Designing a minibinder against a thioredoxin domain-containing protein

Target sequence: MKKITSPAEFQVSIQSSNLIVAVFKADWCSDCKFIDPFMPEVEAKYEGRLTLIEVDVDQVGDVSQEQNILGIPSFVAYTDGRELVRFVNKLRKSREEIEDFLNKALDVYHTLHDTPETRDTL

Starting binder, 86 residues: SREYIERLLETLMEDFERYGSRFSDEDYEEVRRAIREIFDEAEEKGYSDRELFRLYWSLMKKQHKYFRENPGRFDLEGYLRLLRER

Predicted starting complex, target first:
């Protein structure tokens, strides 16, 4: 999982036309340690469909504040510099809940690319 | 801002509650009051919302560290001292 090291790097990453999912976390966070064992498999499962990026709330705290992240781990989906959906309202997240979120993000992403007029409405 | 402080406080206390089997209701109220005082003091010193956010995360980090390193019964005075440590 690519680690974001600056606000500028975060902004460049989310401007991609691909589906980008930011994972907000920290080394001291027990709920983050709970997901660490299975996140490599989740990343591999979604390879080619979305890209996961890691944002450390200690190292890149300005990003976390600007995105209104108060709990970790949190997942936020972006494309073209715009937020699509987020999963931030629960601290401990199971693998199933994370994959359900990623599938929802994929559904939203594909809907935007299937109907150009919907994106350009006034 | 005062509204932002309330959001930060409530989120910290929600996380603290997860350790509820280790402390009394009285301990909870003392911790809540102490954290509010820390934020109130920061506001008096003119902390921006960015500085309040950084303070919030430093307190959250101390909270996780305390409960990871201290598996026994909750030591209220030790915890309150930790929260004010720079």

The site on this thioredoxin domain-containing protein combines hydrophobic loop residues (W28, V57, I69, L70, I72, L91), acidic residues (D31, D58, D62) and polar ones (S30, S64, Q65). The binder faces it with helices 1 and 3. All structures and outcomes here come from computation, not measurement. Each round changes the parent sequence, meaning the best design so far.

Round 1. K61->N shortens a helix 3 lysine that rests against target W28 and forms a salt bridge with target D58. How should this variant rank against the parent sequence?

Prediction: Far below it. No reliable binding arrangement emerges. Asparagine may be too short to reach either partner.

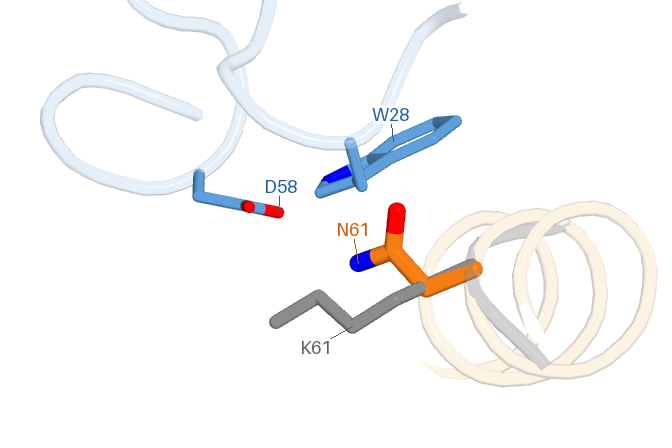
K61->N laid onto the earlier design's pose, with the old side chain gray, the new one orange, and target W28 and D58 blue. Throughout, dashed lines are the polar contacts of just the one model drawn; the text follows the consensus of the predictions, so the two can differ.

Round 2. F53->Y adds a hydroxyl to a helix 3 ring touching target S64, Q65 and L70. Would the variant be expected to bind less well?

Prediction: No, it would bind better, and the change is kept. Tyrosine preserves the packing and hydrogen-bonds to target S64 and the backbones of S64 and I69, which probably explains the gain. Binder K61 loses its salt bridge, so that pairing seems dispensable.

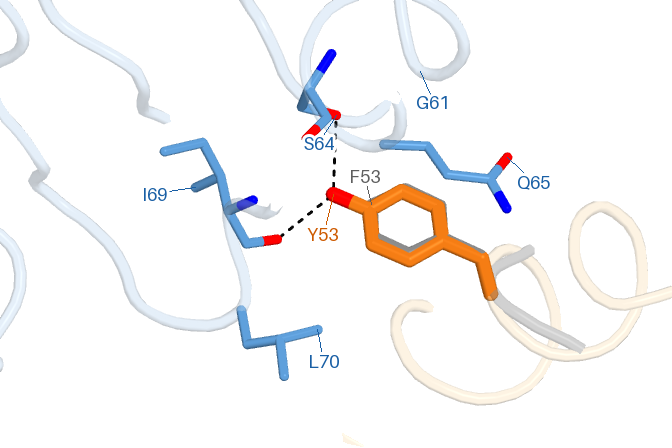
F53->Y with target S64, Q65, I69 and L70.

Round 3. D15->E lengthens an acidic helix 1 side chain lying against target L91. Is the binder improved?

Prediction: It appears not; binding worsens sharply. The binder cannot be placed with confidence, so there are no contacts to explain why one extra methylene matters.

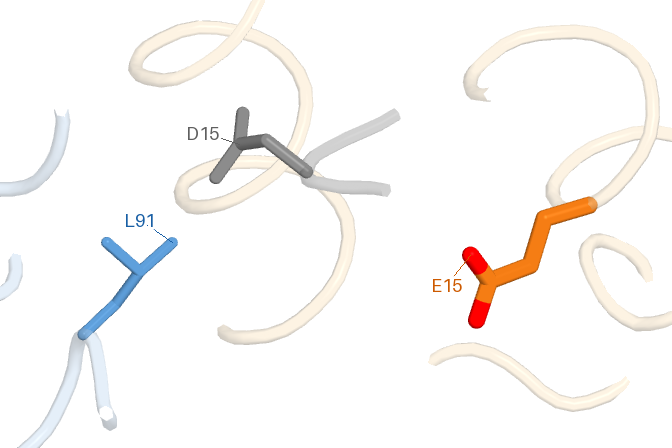
D15->E laid onto the earlier design's pose, beside target L91.

Round 4. Y19->K/Y56->F/M60->Q/R68->D alters helices 1 and 3. Binder Y19 has no stable partner, Y56 touches target L70 and hydrogen-bonds to its backbone, M60 leans on target W28, and R68 bonds to that tryptophan's backbone. Where should this variant rank?

Prediction: Above the parent sequence, and all four changes carry forward. K19 touches target L91 and takes over binder R18's salt bridge to target D31. F56 stays against target L70, Q60 supplies the backbone hydrogen bond, and D68 bonds to target S30. The polar groups may be better matched, but no single change can be credited.

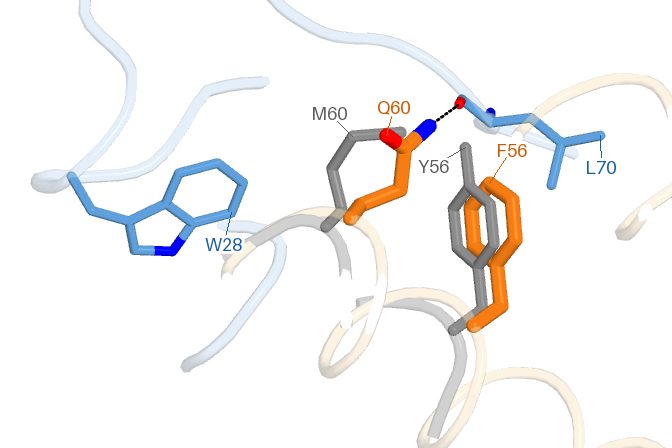
Y56->F/M60->Q with target W28 and L70.

Round 5. W57->L replaces a helix 3 tryptophan spanning target W28, V57, L70, G71 and I72. Would modelled binding be weaker?

Prediction: Yes, weaker. Leucine reaches only target V57, and several hydrogen bonds elsewhere disappear. The broad indole ring likely fills this hydrophobic patch as a smaller side chain cannot.

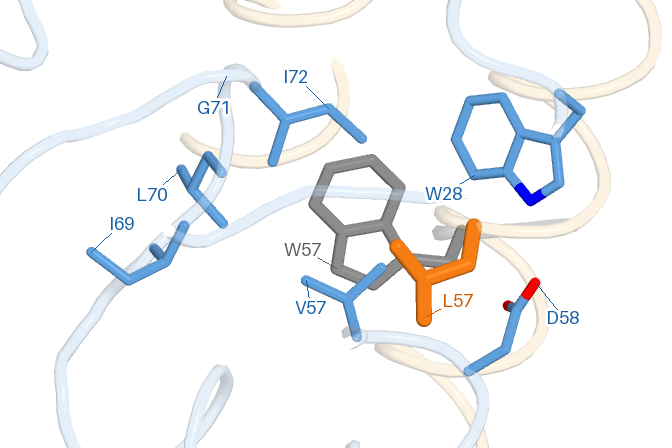
W57->L with target W28, V57, L70, G71 and I72.

Round 6. K19->M/D49->S/R50->E/Q60->L replaces binder K19 and R50, which pair with target D31 and D62. Binder D49 bonds through its backbone to target Q65, and Q60 bonds to target L70's backbone. Does this improve the binder?

Prediction: It appears not; binding becomes much worse. Both salt bridges vanish, L60 trades the hydrogen bond for contact with target W28, and S49 keeps the backbone bond. The combined polar losses are a plausible cause, perhaps with repulsion between E50 and target D62.

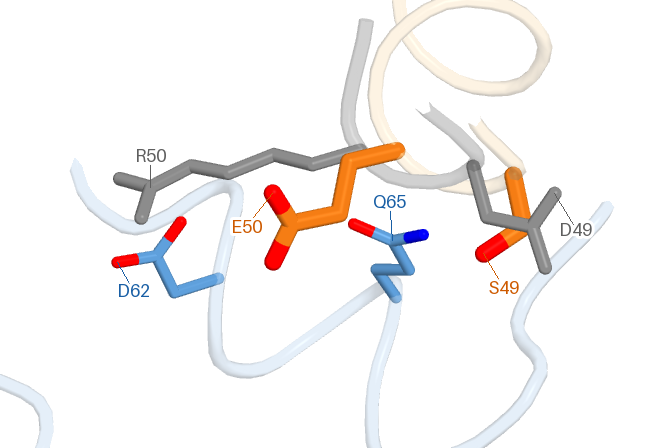
R50->E/D49->S with target D62 and Q65.

Round 7. Y53->L removes the helix 3 ring that packs and hydrogen-bonds around target S64, Q65, I69 and L70. How should it rank against the parent sequence?

Prediction: Far below, with no dependable placement on the target. Leucine lacks both ring and hydroxyl. With round 2, this suggests that the ring seats the binder and the hydroxyl adds to its hold.

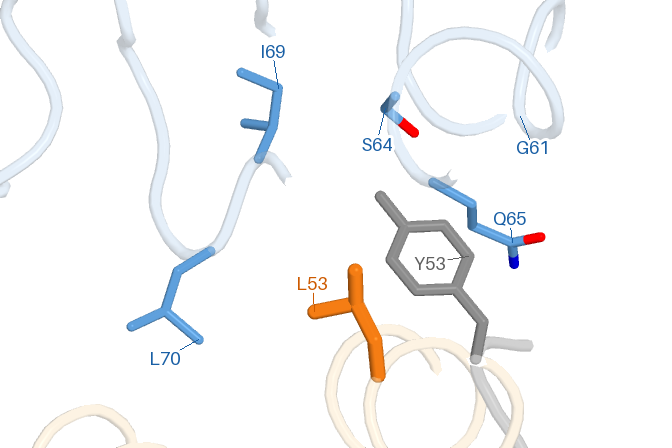
Y53->L laid onto the earlier design's pose, with target S64, Q65, I69 and L70.

Round 8. I5->V/R50->L/W57->L/K61->R changes binder I5, which has no lasting contact, and three helix 3 residues: R50 pairs with target D62, W57 covers the hydrophobic patch, and K61 touches target W28. Should we expect poorer binding?

Prediction: Yes, poorer. V5 stays unengaged, L50 lies against target D62 and Q65, and R61 still meets target W28. L57 again reaches only target V57, and that change alone was harmful in round 5.

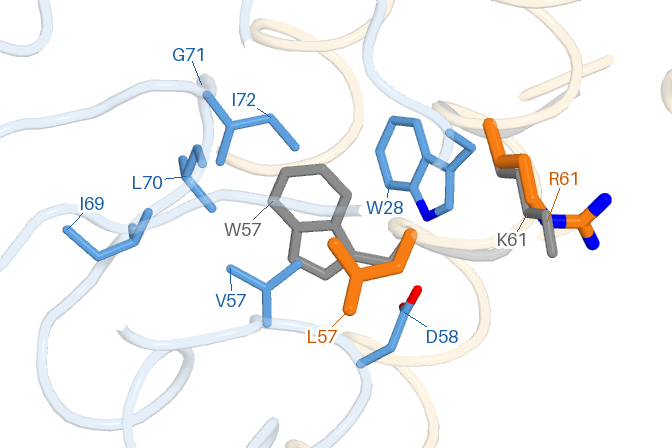
W57->L/K61->R with target W28, V57, D58 and L70.

Round 9. D68->E extends the helix 3 carboxylate that hydrogen-bonds to target S30. Is this an improvement?

Prediction: It appears not; binding worsens. Glutamate loses that bond and only grazes target K33, while binder K19 loses its salt bridge. The shorter aspartate seems to position the carboxylate better.

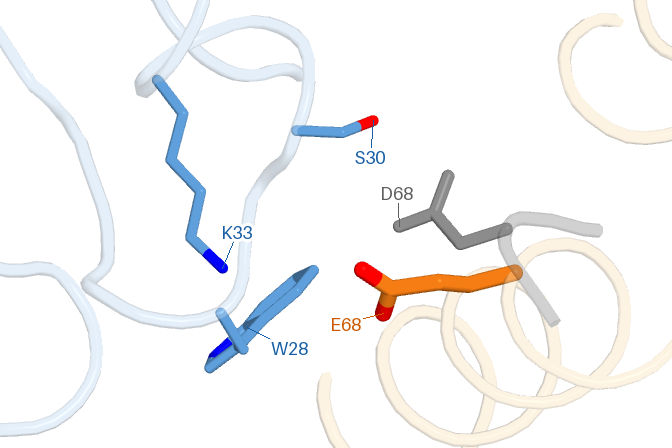
D68->E with target W28, S30 and K33.

Round 10. K19->Y/W57->L/Q63->I/R73->S replaces the lysine paired with target D31, the tryptophan on the hydrophobic patch, and two binder residues without stable partners, Q63 in helix 3 and R73 in a loop. Where does the variant rank?

Prediction: Far below the parent sequence. Y19 merely brushes target S30, L57 retains only target V57, and I63 and S73 remain unengaged. Binder R18 regains target D31, apparently without offsetting the losses.

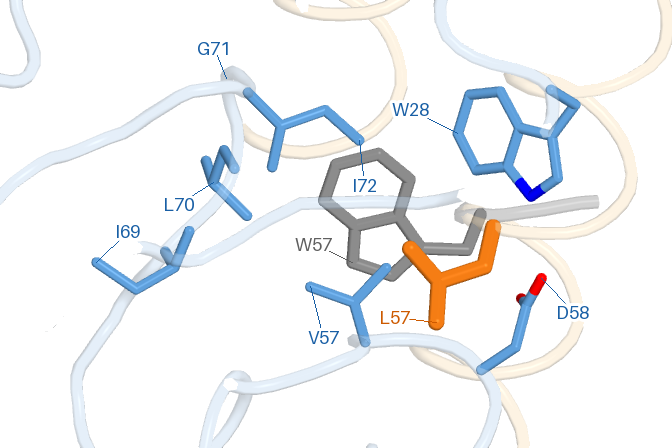
W57->L with target W28, V57, L70 and I72.

Round 11. L8->F enlarges a helix 1 residue touching target L70. Would the modelled binder hold less well?

Prediction: Yes, less well. Phenylalanine still meets target L70, but the links to target D31 and S30 are lost. Its bulk may nudge the binder out of alignment.

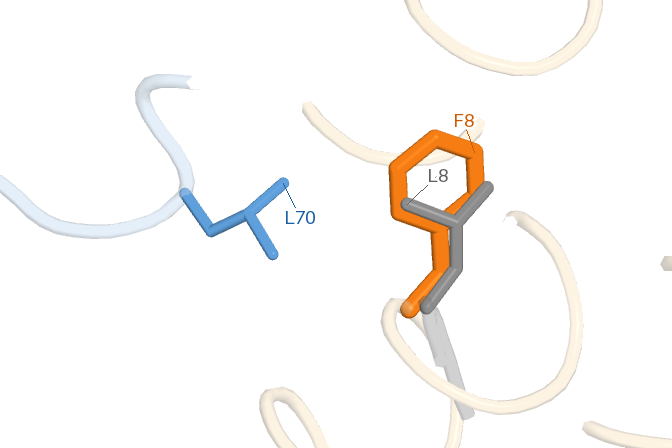
L8->F beside target L70.

Round 12. Y79->F removes a hydroxyl from a helix 4 residue with no consistent target contact. Is the binder better for it?

Prediction: It appears not; binding is about the same, and the parent sequence stays. F79 also lies outside the interface, which probably explains the tolerance. A new hydrogen bond from binder K19 to target S30 brings no clear benefit.

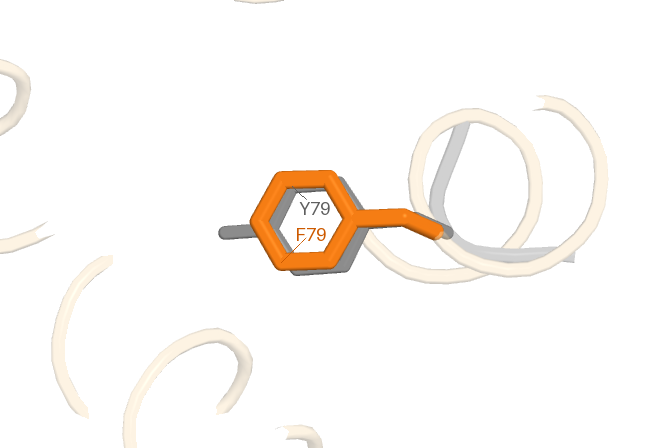
Y79->F, with no target residue close enough to draw.

Round 13. R50->A trims the helix 3 arginine that forms a salt bridge with target D62. How should this variant rank?

Prediction: About level with the parent sequence, which is retained. Alanine loses the bridge and scarcely reaches target Q65. That charge pair seems to contribute little, perhaps because water competes for it.

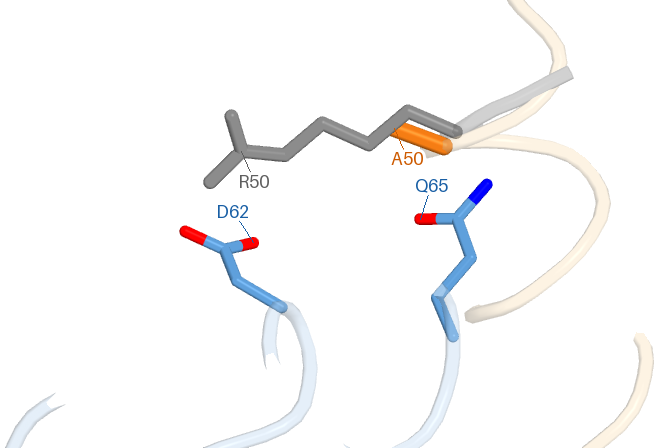
R50->A with target D62 and Q65.

Round 14. R18->M/R50->H/F56->I/W57->Y changes residues in helices 1 and 3 that meet target L91, D62, L70 and the hydrophobic patch, respectively. Would predicted binding fall?

Prediction: Yes, greatly. M18 and I56 lose steady contact, H50 hardly reaches target D62, and Y57 touches only target V57. The binder shifts, bringing its Y4 against target Q65, N68 and I69. Lost packing at positions 56 and 57 is a likely contributor, though neither change is isolated.

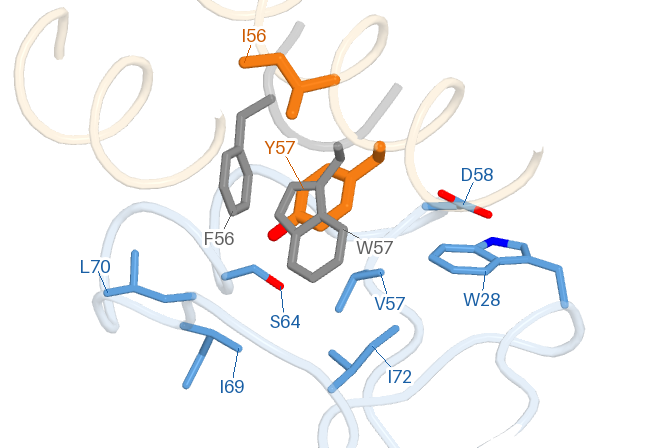
W57->Y/F56->I with target W28, V57, L70 and I72.

Round 15. K19->Y/S21->D/E30->R/K61->R replaces the lysines contacting target D31 and W28, plus binder S21 in a loop and E30 in helix 2, both without stable target partners. Is the binder improved?

Prediction: It appears not; binding worsens. R61 keeps target W28, while the other three make no lasting contact. Losing the salt bridge to target D31 and the hydrogen bond to target S30 may account for the decline.

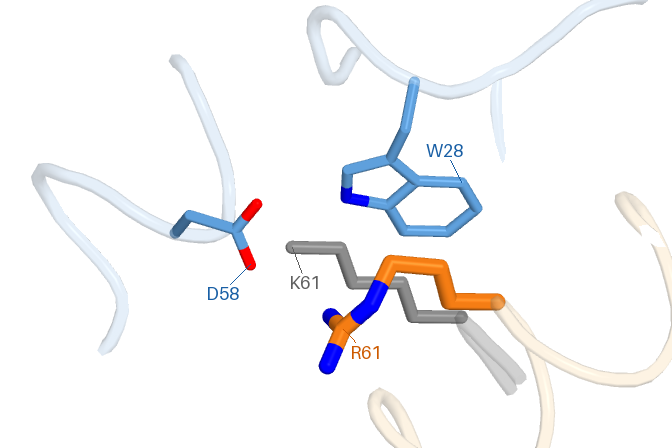
K61->R with target W28 and D58.

Round 16. T11->A shrinks a helix 1 residue resting on target L70. How should it rank against the parent sequence?

Prediction: Above it, and the change is kept. Alanine still touches target L70, binder L8 loses that contact, and binder Y4 gains a hydrogen bond to target Q65. Small, helix-favoring alanine may let helix 1 settle more comfortably.

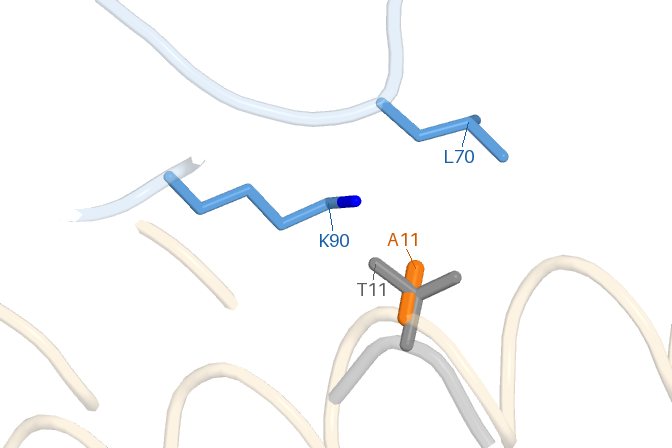
T11->A with target L70 and K90.

The best design carries T11->A/Y19->K/F53->Y/Y56->F/M60->Q/R68->D and is predicted to bind far better than the starting binder.

Final sequence: SREYIERLLEALMEDFERKGSRFSDEDYEEVRRAIREIFDEAEEKGYSDRELYRLFWSLQKKQHKYFDENPGRFDLEGYLRLLRER

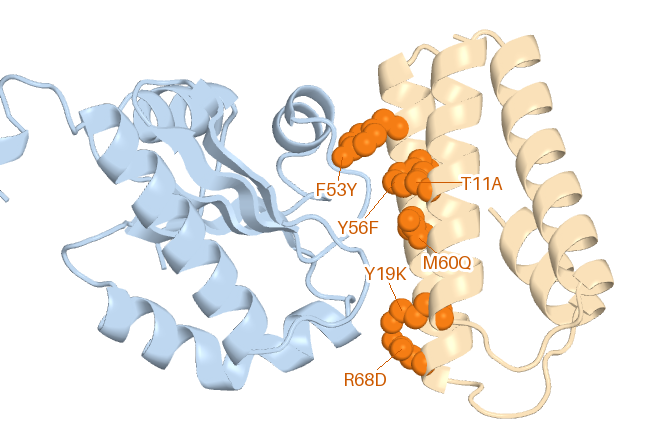
The whole final complex, with the target pale blue, the binder pale orange, and side chains that differ from the start as orange spheres.

For this target, the predictions favor an aromatic center on binder helix 3: tryptophan at 57 across the hydrophobic patch, and tyrosine at 53 for both packing and hydrogen bonds. Binder F56 and a small residue at 11 meet target L70, while long K61 and neighboring H64 lie against target W28. The favored polar set, introduced together, is binder K19 for target D31, Q60 for target L70's backbone, and D68 for target S30.

The predictions tolerate alanine at binder position 50 and phenylalanine at 79. They disfavor leucine at 53 or 57, asparagine at 61, bulky phenylalanine at 8, and lengthening aspartate to glutamate at 15 or 68.